Engineer: A tryptophan, the second of an adjacent pair, stands out in this site on a bacterial SRPBCC domain-containing protein. The design against it is a 90-residue minibinder.

Target: MDTSTIPGFGLGVRSLVKTMEVAALPDDVWAAWTSNEGITSWWGPAAVNIELRIGGAYEILFSLDPPEGERGSEGCRVLAYVPGESLSFTWNAPPHLPLRSSNTWVVLSFDDAGSGRTAVRLVHTGFLDGPDWDDYMAYFDSAWGYVLDLLRDHWS

Starting binder: NEEKERKKLEKKIEKIIEEIEELKKENGLSSYSYFDQLKELFGDAKKDKDIVALKTVKIKLKNQLAMTLADIKYLKLKEEKEEEKEEEEQ

Folding the sequences together gives this model.
Amino acid sequence: MDTSTIPGFGLGVRSLVKTMEVAALPDDVWAAWTSNEGITSWWGPAAVNIELRIGGAYEILFSLDPPEGERGSEGCRVLAYVPGESLSFTWNAPPHLPLRSSNTWVVLSFDDAGSGRTAVRLVHTGFLDGPDWDDYMAYFDSAWGYVLDLLRDHWS
Amino acid sequence: NEEKERKKLEKKIEKIIEEIEELKKENGLSSYSYFDQLKELFGDAKKDKDIVALKTVKIKLKNQLAMTLADIKYLKLKEEKEEEKEEEEQ
């Protein structure tokens, strides 16, 4: 098998990994990431368009004032999912950073941690080498931390 | 009681707005018109005593705070890299 054809298995890509626990069951936490109502309830975007199917939209818009294409995750798509267990989607840089047209992607895992809790693992990957990629990684190292605090607070 | 809970929620939202404004001022960030719109929605929800609208605007303001904090951390990292580069060139 030629492993060079598998995304994220590729040479020269880097990843961010975030782990945390939330006080909710895996099915409920997974649902919070996979519907318009779910995202709205904890993340609070200005608009959301999620079509839960392979290649469906995964668009979270944080302001409607900028021109279309500069509002959030326009053009991002669902890559894969296993209900209650995992979700993967493409992701883009915020409008004010370079490399916004370059693909990265997120893989989320939701595991039963016992006592009505879920262990959430977020892997954001596809970052290449170079200073603009370093800045892109640094932005999301911080941003995912704050975003996942919102997720934790939703059930606290 | 409902009035107590609503007033507590209003005070939490006010603190979030103040924190965002202070962070933007301290870090030279421009005000984005969407943040101004959320403040207007808060004012309307408060006037109308609309607890559902208050809960909605709180979630959206918490997102704005998270984004503001992420932007600030990014800007500070860029400033540190520029300072290191200047020191190496001297």
């Amino acid at each position: 098998m030629d492993t060079s054809t598998i995304p994220g298995f590729g040479l020269g890509v880097r990843s961010l990994v975030k782990t945390m626990e939330v006080a909710a069951l895996p099915d409920d936490v997974w649902a919070a990431w996979t519907s318009n109502e779910g995202i709205t309830s904890w993340w609070g975007p200005a608009a959301v368009n999620i079509e839960l199917r392979i290649g469906g939209a995964y668009e979270i818009l944080f302001s409607l004032d900028p021109p279309e294409g500069e509002r959030g995750s326009e053009g991002c798509r669902v890559l894969a999912y296993v209900p209650g267990e995992s979700l993967s989607f493409t992701w883009n840089a915020p409008p004010h950073l370079p490399l916004r047209s370059s693909n990265t992607w997120v893989v989320l895992s939701f595991d039963d941690a016992g006592s009505g809790r879920t262990a959430v693992r977020l892997v954001h990957t596809g970052f290449l080498d170079g200073p603009d990629w370093d800045d892109y990684m640094a932005y999301f190292d911080s941003a995912w931390g704050y975003v996942l605090d919102l997720l934790r607070d939703h059930w606290s | 009681n409902e009035e107590k809970e609503r007033k507590k929620l209003e005070k939490k939202i006010e603190k979030i707005i103040e924190e965002i404004e202070e962070l933007k001022k301290e870090n030279g960030l421009s005000s984005y018109s969407y943040f101004d719109q959320l403040k207007e929605l808060f004012g309307d929800a408060k006037k109308d005593k609309d607890i559902v609208a208050l809960k909605t605007v709180k979630i959206k303001l918490k997102n704005q705070l998270a984004m503001t904090l992420a932007d600030i951390k990014y800007l500070k990292l860029k400033e540190e890299k520029e300072e290191e580069k200047e020191e190496e060139e001297q």

Analyst: That tryptophan is the target's Trp43. Every structure and binding outcome here is computed from modelled interfaces, not measured. Each step is compared with the template, the best design so far.

Engineer: In the binder's third helix, Asp71 hydrogen-bonds to target His96, and Tyr74 lies against Leu97, Asp135 and Tyr139. What does Asp71Met+Tyr74Ile do to binding?

Analyst: Predicted binding is greatly impaired, so the template stays. Met71 touches His96 without the hydrogen bond, and Ile74 no longer reaches Asp135. Either loss could be responsible.

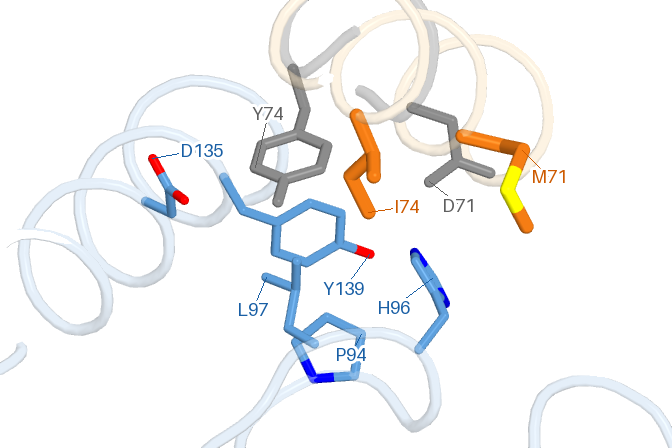
Asp71Met+Tyr74Ile near target His96, Leu97, Asp135 and Tyr139, with old side chains gray, new ones orange and target residues blue. Throughout, dashed lines are the polar contacts of just the one model drawn; the discussion ignores those that don't recur across predictions.

Engineer: Binder Ile59, on the same helix, rests on target Ser41 and Trp42. Would I regret ordering Ile59Leu?

Analyst: Not really; predicted binding is about the same, and we keep isoleucine. Leucine retains those contacts and adds target Gly44, which binder Lys60 stops touching, so the exchange may be even.

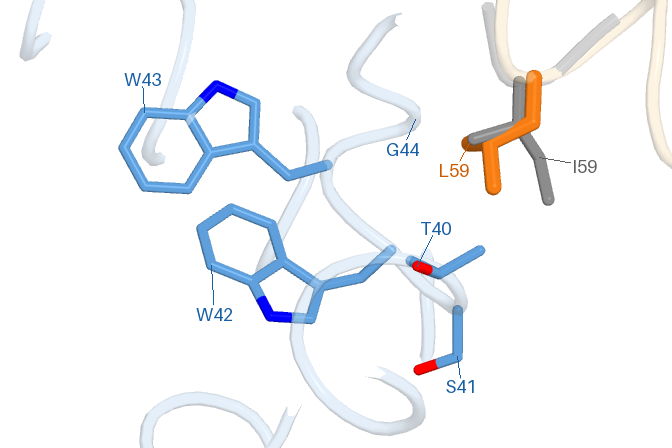
Ile59Leu beside target Ser41, Trp42 and Gly44.

Engineer: Binder Lys60 sits against target Gly44 and hydrogen-bonds to the Pro45 backbone, while Tyr74 meets Leu97, Asp135 and Tyr139. Before I order Lys60Tyr+Tyr74Phe, does it hurt binding?

Analyst: Yes, predicted binding suffers badly, and the pair is dropped. No reliable bound arrangement emerges, and I can't separate the two substitutions.

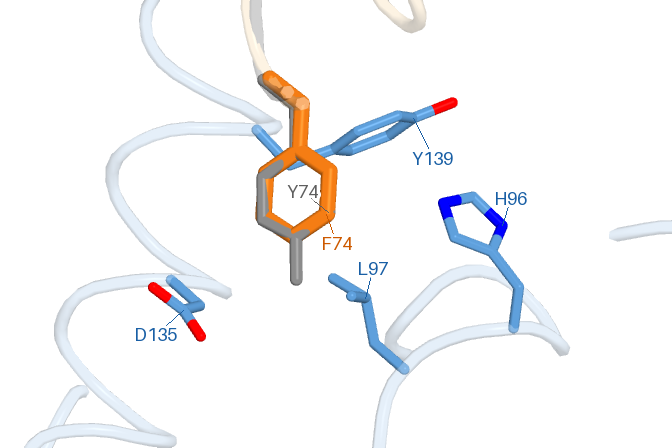
Tyr74Phe among target His96, Leu97, Asp135 and Tyr139.

Engineer: Would Lys60Ser alone, at that contact with target Gly44 and Pro45, disrupt binding?

Analyst: Yes, severely, in the prediction, so lysine stays. The binder's placement becomes uncertain. Serine is probably too short to reach the backbone as lysine does.

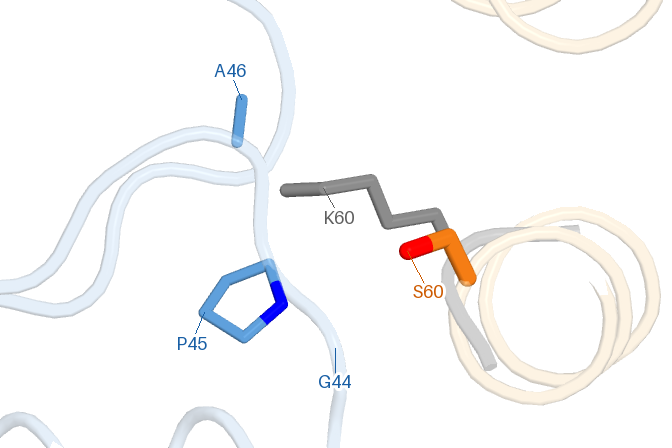
Lys60Ser beside target Gly44, Pro45 and Ala46.

Engineer: Does Ile59Tyr+Lys60Ile leave binding intact? The old residues cover target Ser41, Trp42, Gly44 and Pro45.

Analyst: No, it is predicted to be far weaker, with no trustworthy docking, and isn't kept. Losing lysine could suffice, so this says little about tyrosine at 59.

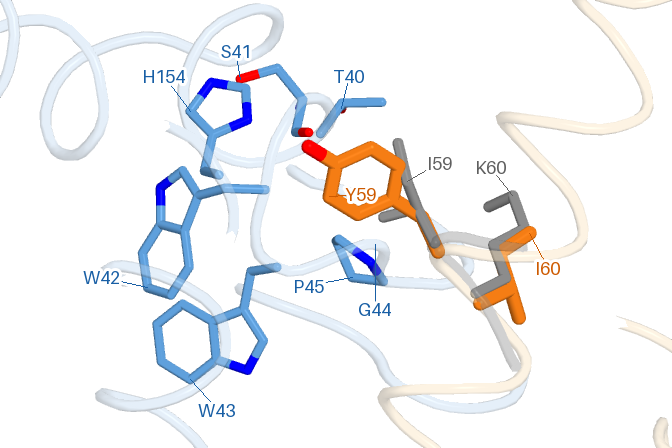
Ile59Tyr+Lys60Ile laid onto the earlier design's pose, near target Ser41, Trp42, Gly44 and Pro45.

Engineer: Further along the helix, binder Gln64 grazes target Phe62, and Ala66 sits against Tyr146. Is binding diminished with Gln64Leu+Ala66Asp?

Analyst: Yes, the model has it greatly diminished, and the template stands. The complex is too uncertain to show contacts. Burying aspartate's charge against an aromatic ring could be costly, though Gln64Leu may contribute.

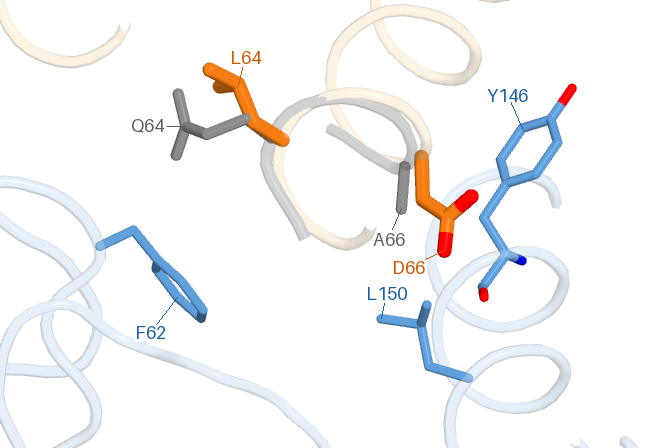
Gln64Leu+Ala66Asp laid onto the earlier design's pose, near target Phe62, Tyr146 and Leu150.

Engineer: Binder Met67 leans on target Phe62. Explain what Met67Gln does to binding.

Analyst: It leaves predicted binding essentially unchanged, and methionine stays. Glutamine also lies against Phe62, suggesting that similar length serves here despite the added polarity.

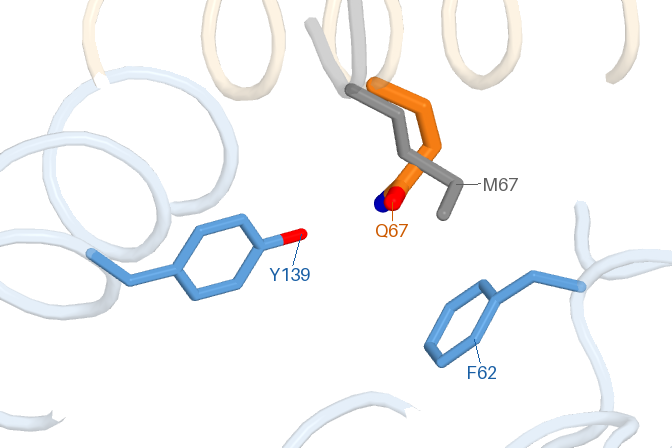
Met67Gln near target Phe62 and Tyr139.

Engineer: Tyr32, in a binder loop, only brushes target Asp65. Is Tyr32Thr something I'd regret?

Analyst: No, it improves predicted binding and becomes the template. Threonine brushes Asp65 just as lightly, so the contacts don't explain the gain.

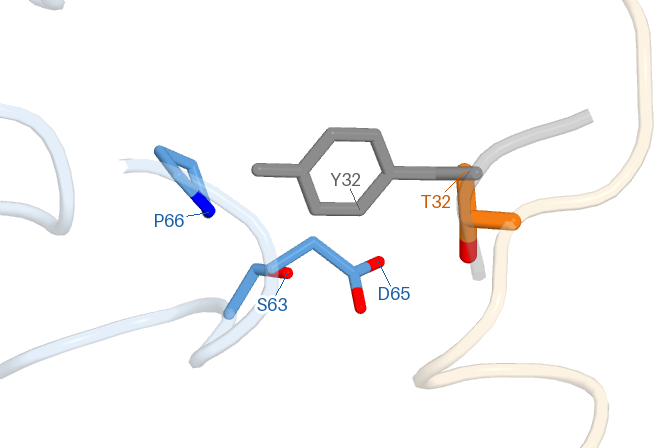
Tyr32Thr near target Ser63, Asp65 and Pro66.

Engineer: Binder Lys62, in the third helix, lies along target Leu150 and forms a salt bridge with Asp153. Does Lys62Phe hurt binding?

Analyst: Yes, computed binding falls steeply, so lysine remains. The model finds no convincing pose. Lysine probably suits this spot by offering a hydrocarbon stem to the leucine and a charge to the aspartate; phenylalanine lacks that charge.

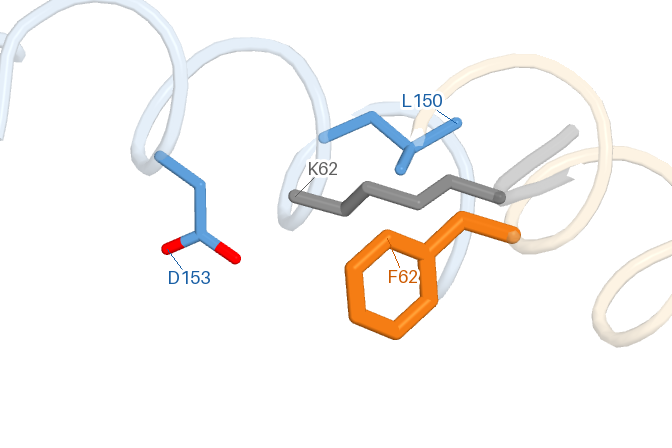
Lys62Phe beside target Leu150 and Asp153.

Engineer: In this template, binder Ile59 touches target Ser41, and Tyr74 touches His96, Leu97, Asp135 and Tyr139. Would Ile59Thr+Tyr74Phe disrupt binding?

Analyst: No, it is predicted to enhance binding, and both are carried forward. Thr59 rests on Trp42, while Phe74 keeps tyrosine's partners except His96. The hydroxyl seems dispensable, which points to Lys60Tyr as the earlier problem, but neither substitution can claim this gain alone.

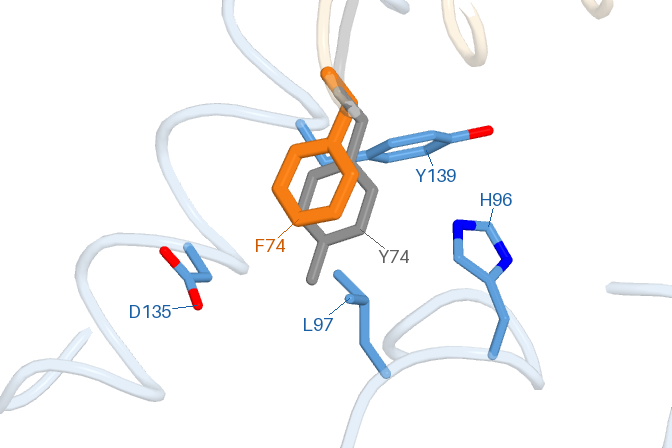
Tyr74Phe with target His96, Leu97, Asp135 and Tyr139.

Engineer: Ser33, in the binder's second helix, now scarcely meets target Asp65. Does Ser33Tyr leave binding intact?

Analyst: Yes, essentially untouched in the prediction, and serine stays. Tyr33 hydrogen-bonds to Asp65 through its backbone, which needs no particular side chain, so the ring probably adds little.

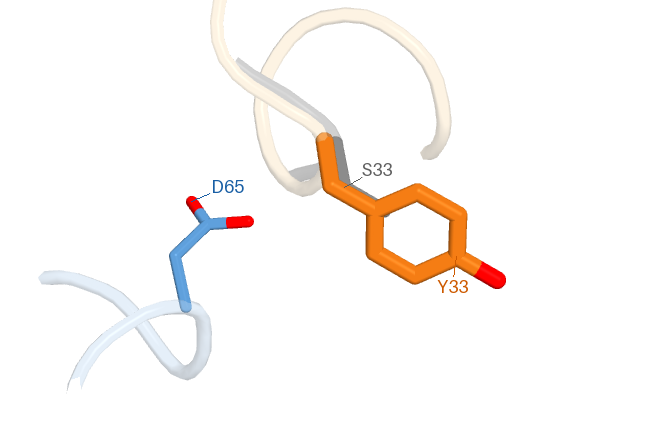
Ser33Tyr beside target Asp65.

Engineer: Binder Leu77, in the third helix, makes slight contact with target Ala138. Is binding diminished with Leu77Tyr?

Analyst: No, predicted binding is enhanced, making this the template. Tyr77 lies against Asp135 and Ala138 and hydrogen-bonds to Asp135. Its reach and hydroxyl likely outweigh the contact that binder Ala70 loses with target Tyr146.

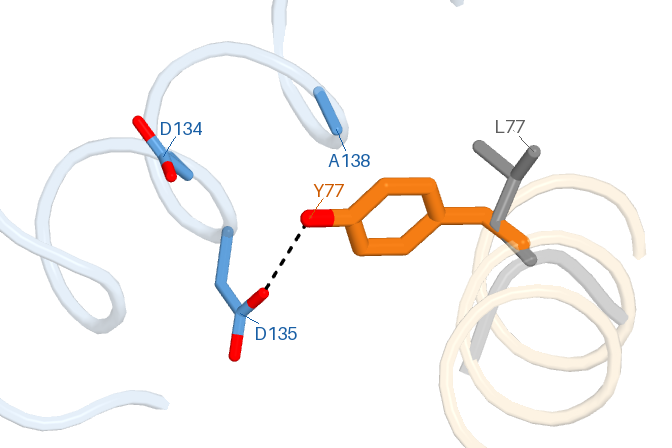
Leu77Tyr near target Asp134, Asp135 and Ala138.

Engineer: Binder Asp36, in the second helix, has no consistent target partner. What does Asp36Lys do?

Analyst: Predicted binding hardly moves, so it isn't adopted. Binder Thr32 gains a hydrogen bond to target Asp65, but Lys36 finds no lasting partner, probably why reversing the charge matters little.

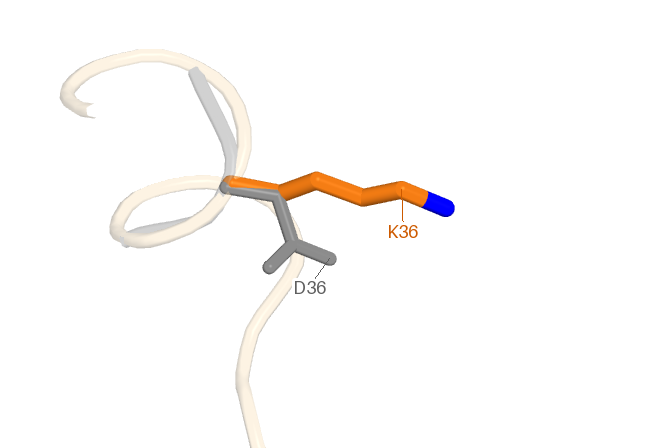
Asp36Lys, with no target residue close enough to be drawn.

Engineer: Binder Lys60 still touches target Gly44 and bonds to the Pro45 backbone. Would I regret Lys60Met?

Analyst: Probably; predicted binding gets much worse, and lysine stays. Methionine only skims Gly44, Pro45 and Ala46, although binder Ala70 regains target Tyr146. Methionine has length but cannot donate that hydrogen bond, so, taken with serine, this suggests the position needs both.

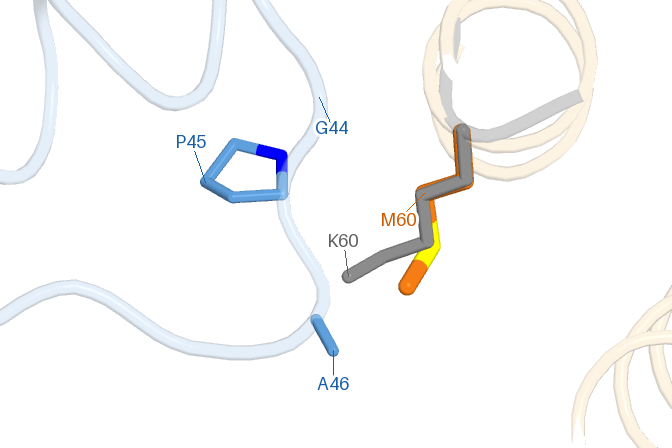
Lys60Met beside target Gly44, Pro45 and Ala46.

Engineer: Binder Lys73, in the third helix, lies across target Ser142 and Tyr146. Before Lys73Leu goes on the order sheet, does it hurt binding?

Analyst: Yes, predicted binding suffers heavily, and the template holds. Leucine touches the same residues, so the contacts don't account for it. Lysine's charge or flexibility may matter.

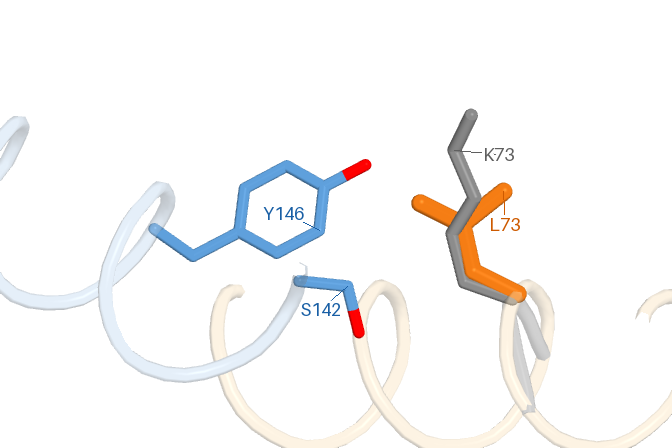
Lys73Leu beside target Ser142 and Tyr146.

Engineer: Which design comes out best, and what does this target want?

Analyst: The one carrying Tyr32Thr+Ile59Thr+Tyr74Phe+Leu77Tyr. Its interface is confidently modelled, and its predicted binding is far better than at the start.

Final binder: NEEKERKKLEKKIEKIIEEIEELKKENGLSSTSYFDQLKELFGDAKKDKDIVALKTVKTKLKNQLAMTLADIKFLKYKEEKEEEKEEEEQ

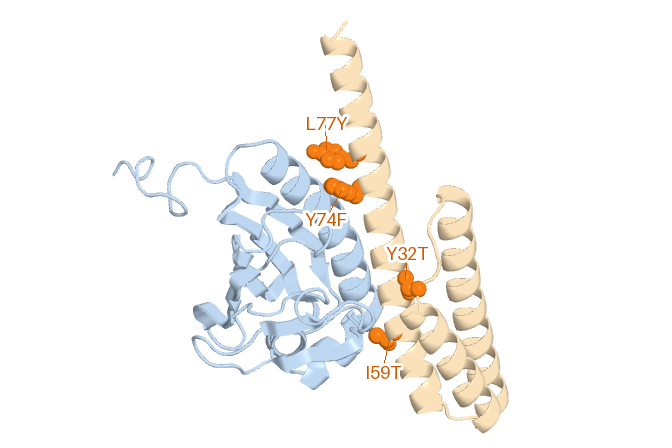
The final complex, target pale blue and binder pale orange, with side chains that differ from the start as orange spheres.

Analyst: The predictions favor an interface carried mainly by the binder's third helix, with lysine at 60 for the target's Pro45 backbone, at 62 for Leu150 and Asp153, and at 73 over Ser142 and Tyr146. They favor tyrosine at 77 for Asp135 and Ala138, and threonine at loop position 32. Phenylalanine at 74, against Leu97 and Tyr139, fares well together with threonine at 59, on Trp42.

Binder Asn63 bonds to the target's Trp43 backbone, Tyr34 meets Ala46, Ser63 and Asp65, and Lys78 and Lys81 pair with Asp135, though no step tests them. Positions 33, 36 and 67 tolerate the substitutions tried. The predictions argue against trading Lys60, Lys62 or Lys73 for uncharged side chains, and against the pairs Gln64Leu+Ala66Asp and Asp71Met+Tyr74Ile.